# Mutating a minibinder against a DUF5405 domain-containing protein

Target sequence: MSIHIEINNQYVITSDRYQFILQEKKTATSGKNEGKEWLDVVGYYPTIPKLISGLVLHDLLTSDLTGFAALEARIERMGKQCLDAFK

Starting binder: DEEKEELRRKFEEKVELMRELVENNPEFEGLDVDEFVEEFREIFEKYIENPDDDSYIEFMLSMFRIMARMAKKYGVSLRALLRLFERIFLVLQ

Here is the predicted structure of the unmutated complex.
């Protein structure tokens, strides 16, 4: 059975025969392709729990966090959103 | 049981690798590696009590929180800690 789940309009989760695929939505911000969207693969994971861990890690690594309180809140929010999406 | 013992064995292997990488990398100078490892071990023990998917996710989220705290406390790069975590705990099995 295949899945298709979106989280925060930022991430798309799908599956193939062997694994789960985490993708990130990208939008062109300049040039002739401004506004066009595409999906970049973030990673491939054997289980949903590992995918969720990888999603939160990727989100933290690519975010511009400037304070400890903001980091804690982001970790909590992303974790909850992921857990709720796979209930 | 055998599954819990295998999880514990794999966790301890990853902790030893983490200790070695932290101790031999100048980016982590000043970080108390014993404190860092013990905090990870504490949350692992909670996970192993009932190692289901929700507990695994909470274990991983707790590891992220610990890394954020250690980065703040010791003035080391959170980005460097997160990349180390990725290599040790997510690349693999």
């Amino acid at each position: 059975m295949s899945i298709h789940i979106e989280i925060n309009n930022q991430y798309v989760i799908t599956s193939d025969r062997y694994q789960f695929i985490l993708q990130e939505k990208k939008t062109a911000t300049s040039g002739k392709n401004e506004g066009k969207e595409w999906l970049d693969v973030v990673g491939y994971y054997p289980t949903i729990p590992k995918l969720i861990s990888g999603l939160v890690l990727h989100d933290l690594l690519t975010s511009d966090l400037t304070g400890f309180a903001a980091l804690e809140a982001r970790i909590e929010r992303m974790g909850k959103q992921c857990l709720d999406a796979f209930k | 049981d055998e599954e819990k013992e295998e999880l514990r064995r794999k966790f301890e292997e990853k902790v030893e690798l983490m200790r070695e990488l932290v101790e031999n990398n100048p980016e982590f100078e000043g970080l108390d590696v014993d404190e860092f490892v013990e905090e990870f071990r504490e949350i692992f023990e909670k996970y192993i009590e009932n190692p289901d998917d929700d507990s695994y996710i909470e274990f991983m989220l707790s590891m992220f929180r610990i890394m954020a705290r250690m980065a703040k406390k010791y003035g080391v790069s959170l980005r460097a800690l997160l990349r180390l975590f990725e290599r040790i705990f997510l690349v693999l099995q």

All structures and binding changes here come from a computational model that scores predicted interfaces, not from measurement.

## Leucine 82 to methionine

The binder's Leu82, in helix 4, packs against target Leu57, Leu60 and Leu61. How does methionine compare?

Prediction: Predicted affinity falls, so the starting design remains the baseline. Met82 loses target Leu60, suggesting that branched leucine fits this hydrophobic patch better.

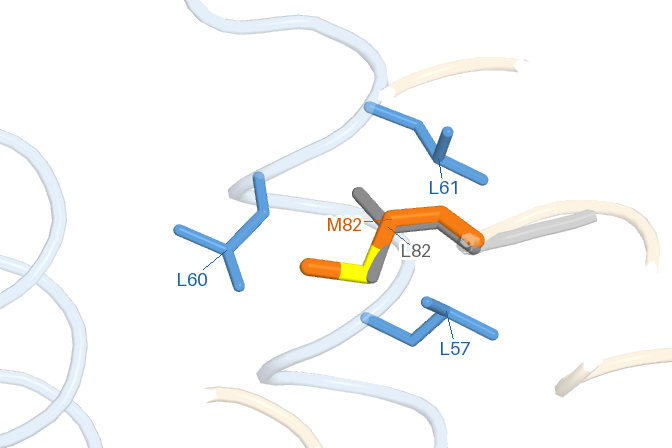
Leucine 82 to methionine, with the old side chain gray, the new one orange and target Leu57, Leu60 and Leu61 blue. Only one of the repeated predictions is pictured each time, with dashes for its possible hydrogen bonds; the text goes by what most predictions agree on, which may be fewer bonds.

## Leucine 82 to asparagine

What happens when an amide replaces binder Leu82 against those same target leucines?

Prediction: Predicted binding is greatly reduced, and the baseline stays. No reliable pose emerges, plausibly because leucine side chains offer an amide no hydrogen bonds.

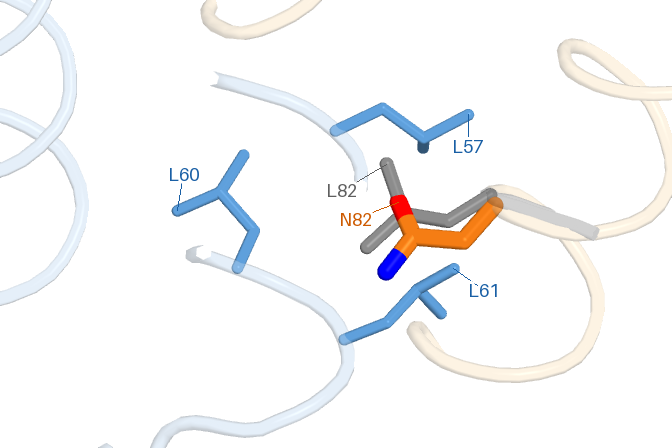
Leucine 82 to asparagine, laid onto the earlier pose, with target Leu57, Leu60 and Leu61.

## Arginine 79 to tyrosine, glutamate 86 to aspartate

In binder helix 4, Arg79 packs on target Leu61 and hydrogen-bonds to its backbone, while Glu86 touches target Leu57. How does this candidate fare?

Prediction: It is far inferior by the score and is dropped. Its placement is uncertain; losing the backbone bond or shortening residue 86 could be responsible.

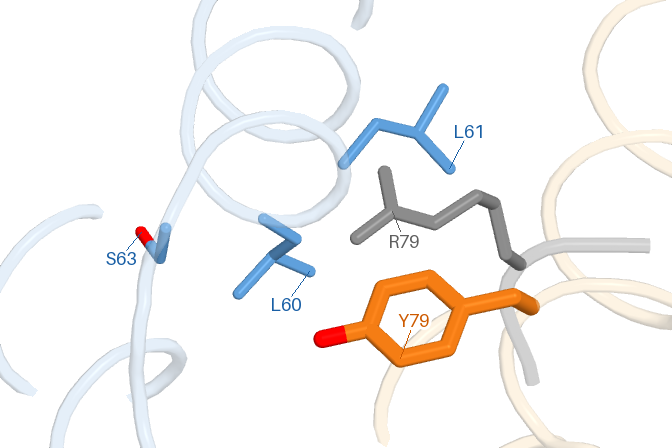
Arginine 79 to tyrosine, with target Leu60, Leu61 and Ser63.

## Glutamate 58 to serine, arginine 69 to glutamine

In binder helix 3, Glu58 grazes target Leu83 and Arg69 lies against target Phe68. What does removing both charges do?

Prediction: Predicted binding is essentially unchanged, and the baseline stays. Ser58 makes no lasting contact and Gln69 still meets Phe68, so neither charge seems essential.

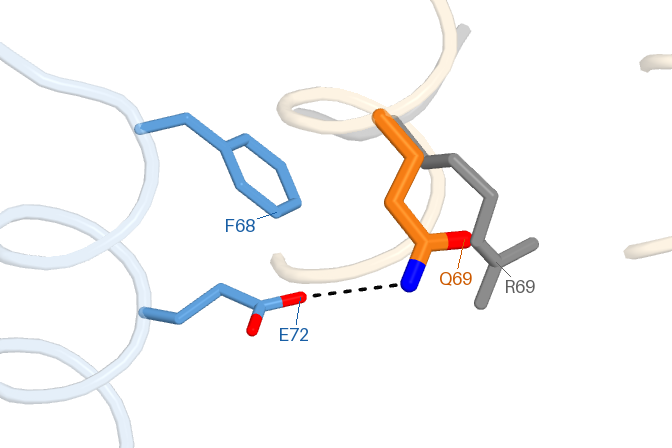
Arginine 69 to glutamine, with target Phe68 and Glu72.

## Phenylalanine 64 to alanine, arginine 65 to glutamine

Binder Phe64, in helix 3, covers target Val56, Leu57, Leu60 and Ile75, and its neighbor Arg65 also touches Ile75. What follows from smaller side chains?

Prediction: The pair is predicted to destabilize the complex severely and is discarded. No dependable pose results. Alanine probably leaves a central cavity, though glutamine may contribute too.

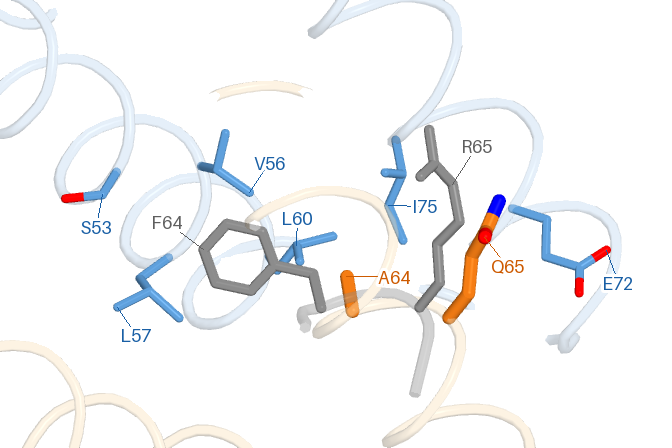
Phenylalanine 64 to alanine and arginine 65 to glutamine, with target Ser53, Val56, Leu57, Leu60, Glu72 and Ile75.

## Leucine 82 to glutamate

How does a carboxylate do where binder Leu82 meets target Leu57, Leu60 and Leu61?

Prediction: The mutation is predicted to be strongly deleterious, so leucine stays. The binder has no clear placement, consistent with the cost of burying a charge among hydrocarbons.

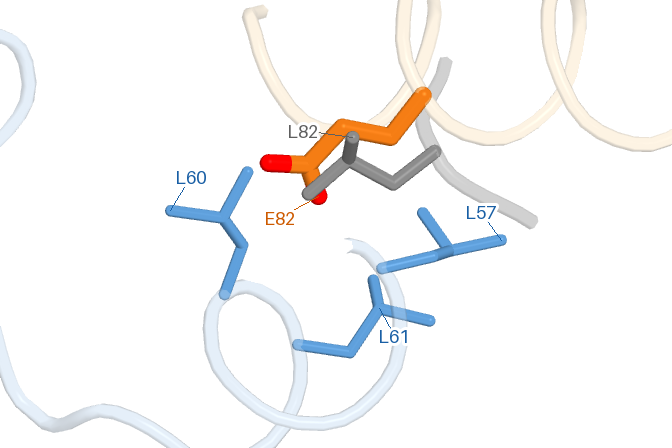
Leucine 82 to glutamate, with target Leu57, Leu60 and Leu61.

## Aspartate 53 to isoleucine, lysine 72 to tryptophan

At opposite ends of binder helix 3, Asp53 touches target Pro49 and Lys72 touches target Phe68. What is the effect of making both hydrophobic?

Prediction: Predicted affinity falls, and the baseline holds. Both replacements keep their partners, but neighbors rearrange: binder Tyr56 leaves target Lys50 and hydrogen-bonds to target Ser53, while binder Ile57 leaves Pro49. Either mutation might cause this shift.

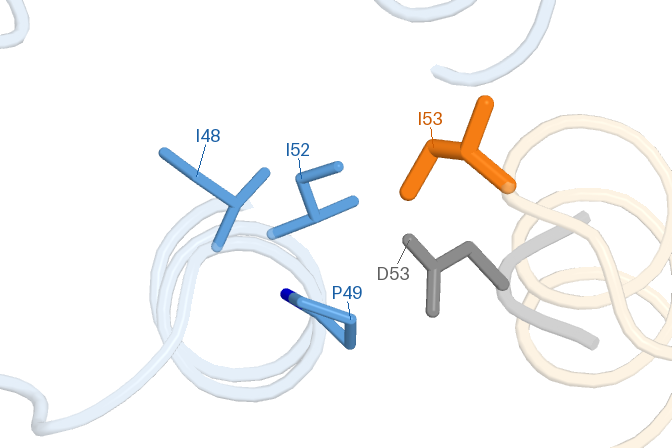
Aspartate 53 to isoleucine, with target Ile48, Pro49 and Ile52.

## Leucine 78 to valine

Binder Leu78, in helix 4, rests on target Leu71. How does a shorter branched residue compare?

Prediction: Predicted binding is improved, and this candidate becomes the baseline. Val78 still reaches Leu71, while target Phe68 trades binder Ala68 and Arg69 for binder Ala71. The helices may settle more comfortably, but the contacts give no clear explanation.

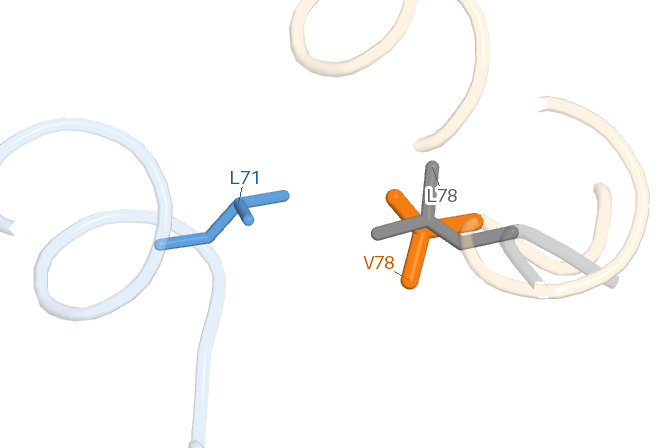
Leucine 78 to valine, with target Leu71.

## Arginine 79 to isoleucine, leucine 82 to tyrosine

Binder Arg79 bonds to the backbone of target Leu61, and binder Leu82 sits against target Leu57, Leu60 and Leu61. What do isoleucine and tyrosine bring?

Prediction: Predicted affinity falls sharply, and neither is kept. Ile79 touches Leu61 but cannot supply the hydrogen bond, and binder Gln93 loses its bond to target Lys50. Tyr82 retains leucine's partners, though its bulk may strain the fit.

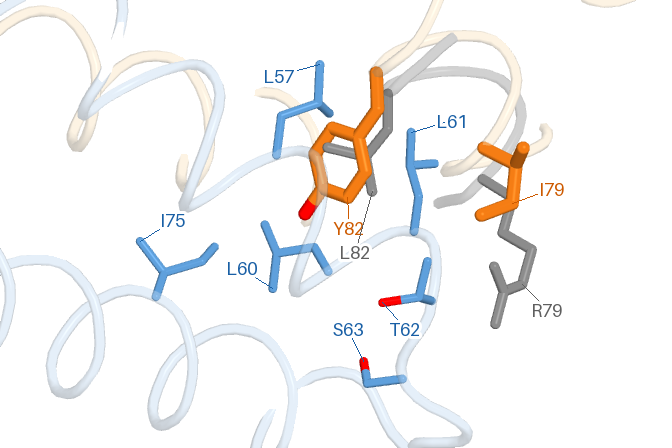
Leucine 82 to tyrosine and arginine 79 to isoleucine, with target Leu57, Leu60, Leu61, Thr62, Ser63 and Ile75.

## Methionine 60 to lysine, alanine 68 to arginine

In binder helix 3, Met60 contacts target Ser53 and Ala68 contacts target Leu71. How do positive charges fare here?

Prediction: The candidate is far inferior by the score, leaving the baseline in place. No trustworthy pose is found. Either charge may be partly buried, and arginine may crowd alanine's space.

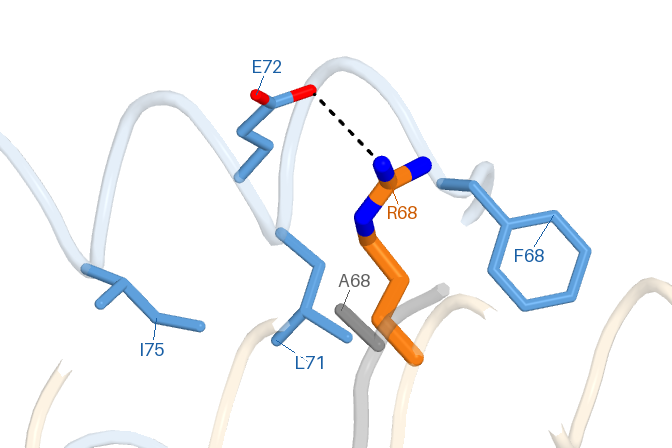
Alanine 68 to arginine, with target Phe68, Leu71, Glu72 and Ile75.

## Aspartate 53 to leucine, isoleucine 57 to leucine

Binder Asp53 meets target Pro49, and binder Ile57, a turn along helix 3, meets target Pro49, Ile52 and Leu83. What does leucine do at both positions?

Prediction: Predicted binding is greatly reduced, so the pair is dropped. Leu53 only brushes Pro49 and Ile52, and Leu57 keeps just Leu83. Packing around the proline apparently loosens, through either mutation or both.

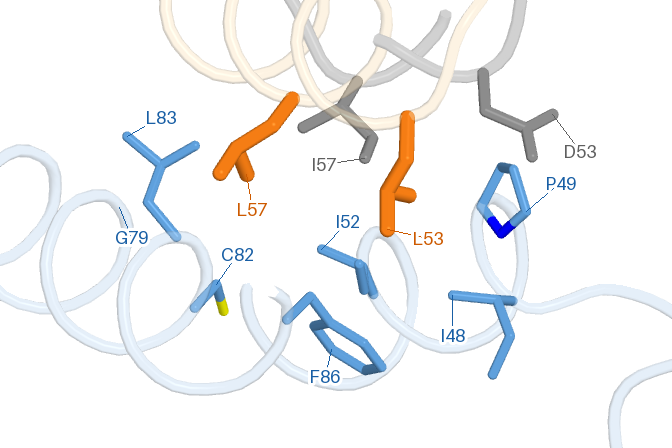
Isoleucine 57 to leucine and aspartate 53 to leucine, with target Ile48, Pro49, Ile52, Gly79, Cys82, Leu83 and Phe86.

## Arginine 65 to asparagine, glutamine 93 to aspartate

In the current baseline, binder Arg65 forms a salt bridge with target Glu76, and the binder's terminal Gln93 hydrogen-bonds to target Lys50. How does this candidate compare?

Prediction: It is predicted to destabilize the complex greatly and is set aside. Asp93 forms a salt bridge with Lys50, while Asn65 gives up Glu76 and touches target Ile75. An ion pair on a mobile tail may not compensate for the shorter, uncharged residue 65.

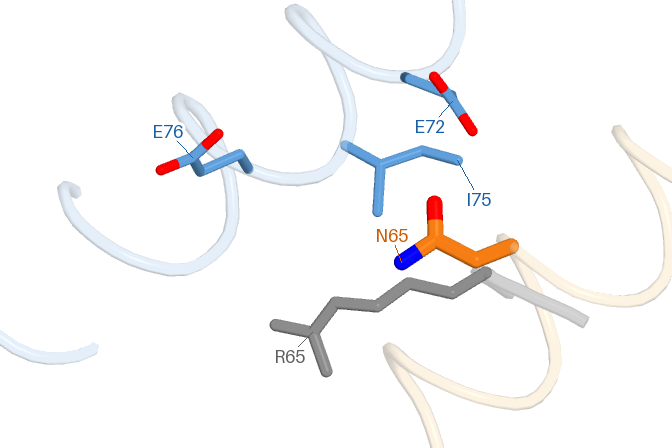
Arginine 65 to asparagine, with target Glu72, Ile75 and Glu76.

## Phenylalanine 64 to methionine, leucine 90 to isoleucine

Binder Phe64 contacts target Val56, Leu57, Leu60 and Ile75, while binder Leu90, in helix 4, touches Leu57. What does reshaping both do?

Prediction: Predicted affinity rises, making this the baseline. Met64 lies against target Ser53, Val56 and Leu57, and Ile90 against Ser53 and Gly54. Binder Leu61 gains target Val56 and Ile75. Better packing may outweigh the loss of binder Arg65's salt bridge, though this candidate cannot separate the mutations.

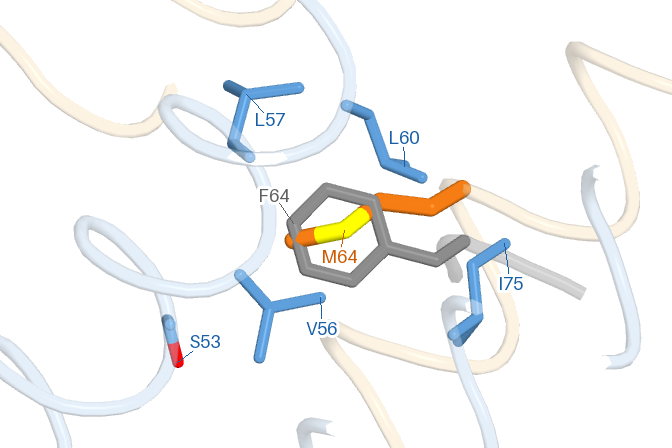
Phenylalanine 64 to methionine, with target Ser53, Val56, Leu57, Leu60 and Ile75.

## Tyrosine 56 to phenylalanine, alanine 68 to valine

In binder helix 3, Tyr56 packs on target Pro49 and Lys50, and Ala68 on target Leu71. What comes of more hydrophobic replacements?

Prediction: The pair is predicted to be roughly neutral and is not adopted. The pose shifts, putting Phe56 on target Pro49 and Ile52 and Val68 on target Phe68 and Glu72. Gains and losses appear to cancel.

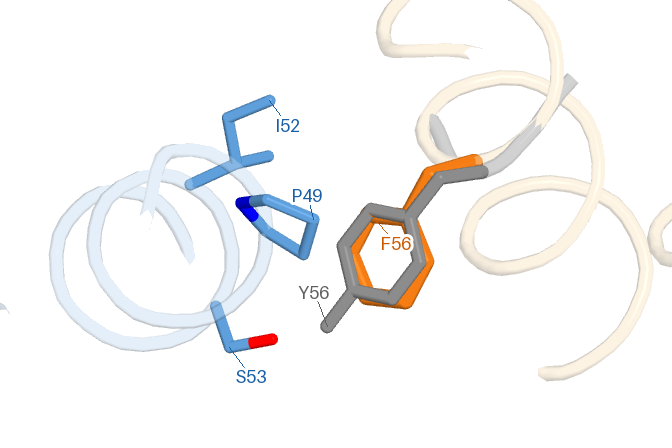
Tyrosine 56 to phenylalanine, the old binder laid onto the new pose, with target Pro49, Ile52 and Ser53.

## Alanine 68 to glycine, isoleucine 90 to valine

Binder Ala68 touches target Leu71, and binder Ile90 touches target Ser53 and Gly54. What happens when each loses a carbon?

Prediction: Predicted binding is about the same, and the baseline stays. Both replacements merely skim the target, while binder Met64 gains target Leu60. Close packing at 68 and 90 seems dispensable.

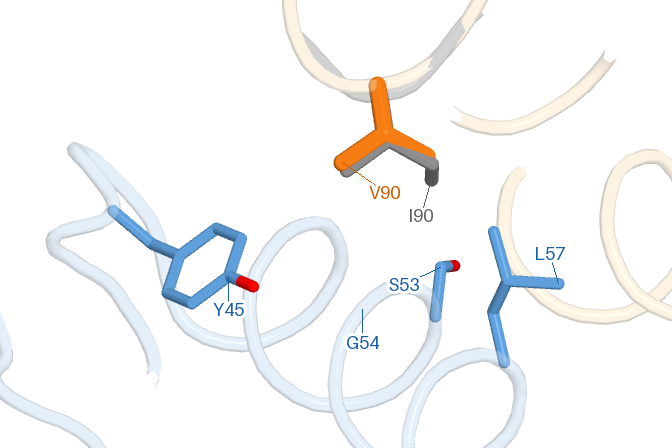
Isoleucine 90 to valine, with target Tyr45, Ser53, Gly54 and Leu57.

## Arginine 79 to lysine, glutamate 86 to lysine

Binder Arg79 now hydrogen-bonds to the backbone of target Leu61 and Ser63, and binder Glu86 lies on target Leu57 and Leu61. How do lysines compare?

Prediction: They are predicted to be beneficial and join the baseline. Lys79 keeps both bonds and adds packing on Leu61, Lys86 touches Leu57, and binder Met64 gains target Leu60. Lysine's hydrocarbon stem and charged tip may suit this edge of the patch, though the credit cannot be divided.

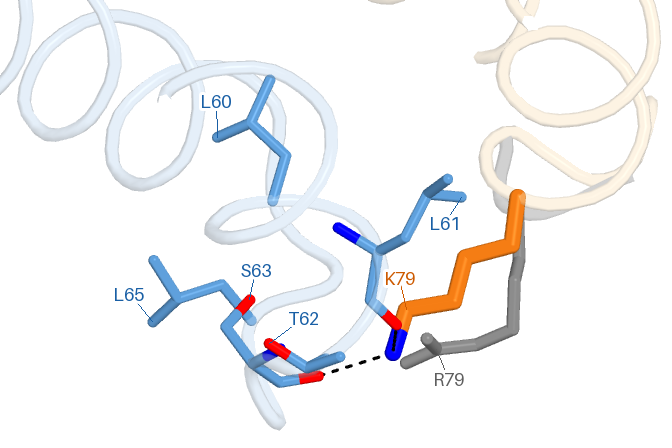
Arginine 79 to lysine, with target Leu60, Leu61, Thr62, Ser63 and Leu65.

## Methionine 64 to phenylalanine

Binder Met64 spans target Ser53, Val56, Leu57 and Leu60. What does restoring the original ring do?

Prediction: Predicted affinity falls, so methionine stays. Phe64 trades Ser53 for target Ile75, which binder Leu61 and Arg65 both leave, although Arg65 regains its salt bridge. Tested alone, the rigid ring seems to accommodate its neighbors less well than a flexible chain.

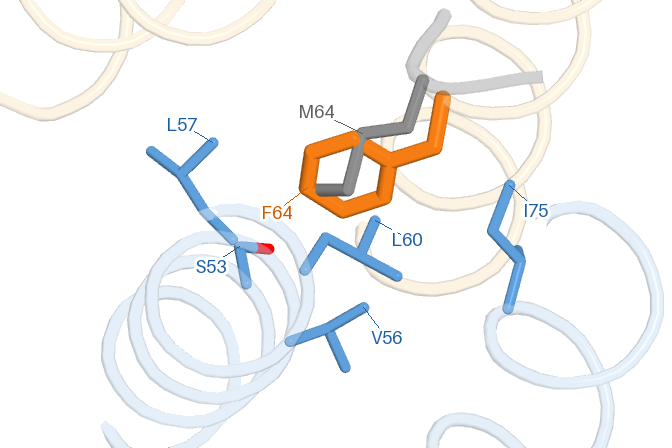
Methionine 64 to phenylalanine, with target Ser53, Val56, Leu57, Leu60 and Ile75.

## Arginine 65 to lysine, lysine 72 to glutamate

Binder Arg65 rests on target Ile75, and binder Lys72 on target Phe68. How does this candidate fare?

Prediction: It is superior by the score and becomes the baseline. Lys65 packs along target Glu72, Ile75 and Glu76 and forms a salt bridge with Glu76. Binder Glu72 stays on Phe68 and hydrogen-bonds to its backbone. Either mutation may help by combining packing with a polar interaction.

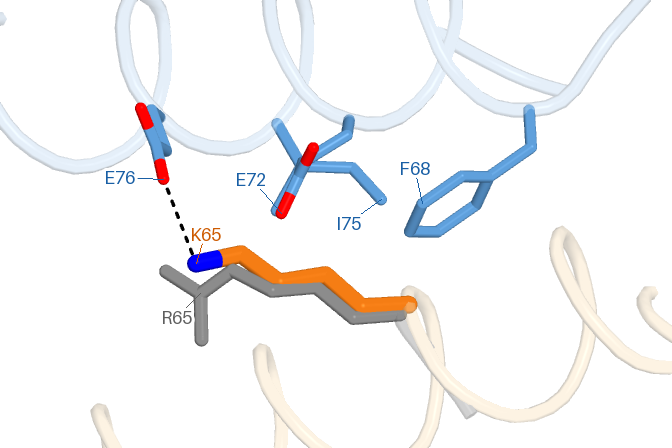
Arginine 65 to lysine, with target Phe68, Glu72, Ile75 and Glu76.

## Methionine 64 to glutamine, arginine 83 to tyrosine

Binder Met64 covers target Ser53, Val56, Leu57 and Leu60, while binder Arg83, in helix 4, grazes target Leu61. What do an amide and a ring change?

Prediction: Predicted binding is virtually unchanged, and the baseline stands. Gln64 packs on Leu57 and hydrogen-bonds to the backbone of Ser53 and Leu57, while Tyr83 settles on Leu61. These interactions may offset the lost methionine packing.

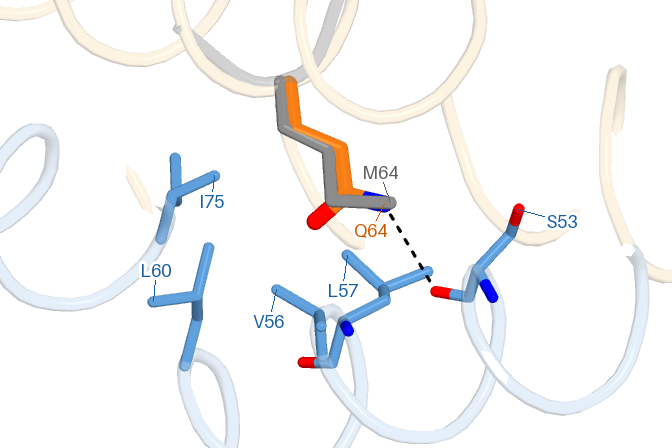
Methionine 64 to glutamine, with target Ser53, Val56, Leu57, Leu60 and Ile75.

## The resulting design

The best candidate carries Met64, Lys65, Glu72, Val78, Lys79, Lys86 and Ile90. It is far superior to the start by the score, and its interface is predicted with confidence.

Final binder: DEEKEELRRKFEEKVELMRELVENNPEFEGLDVDEFVEEFREIFEKYIENPDDDSYIEFMLSMMKIMARMAEKYGVSVKALLRLFKRIFIVLQ

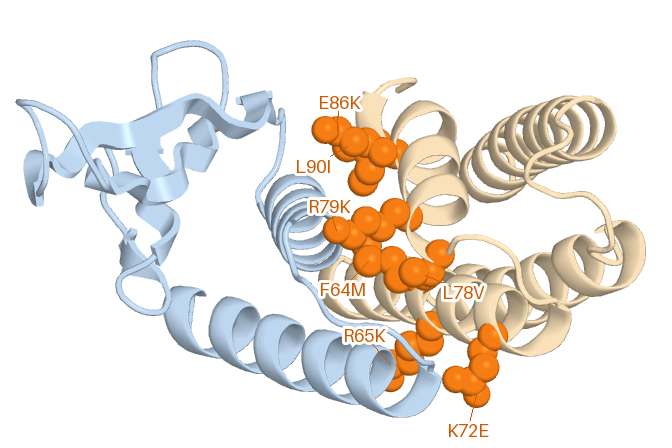
The final complex, target pale blue and binder pale orange, with side chains that differ from the start as orange spheres.

## What this target wants from a binder

The predictions favor close packing on the target's hydrophobic patch of Val56, Leu57, Leu60, Leu61, Leu71 and Ile75. On the binder, that means leucine at 82, valine over leucine at 78, and a long, flexible chain at 64, where methionine outperforms phenylalanine and glutamine holds level alongside Tyr83. Binder Leu61 and Phe85 also line the patch but are never varied.

Around the rim, the predictions favor side chains that both pack and make polar contacts: binder Lys65 at target Glu76, Lys79 at the backbone of target Leu61 and Ser63, and Glu72 at the backbone of target Phe68. Each arrives with another mutation, so its individual value is uncertain. Binder positions 58, 69 and 90 appear tolerant, as does 68 while it stays small.

The clearest thing to avoid is a polar or charged residue at binder position 82. Paired mutations also caution against alanine at 64, amides at 65, tyrosine or isoleucine at 79, positive charges at 60 and 68, and disturbing binder Asp53 and Ile57 where they meet target Pro49.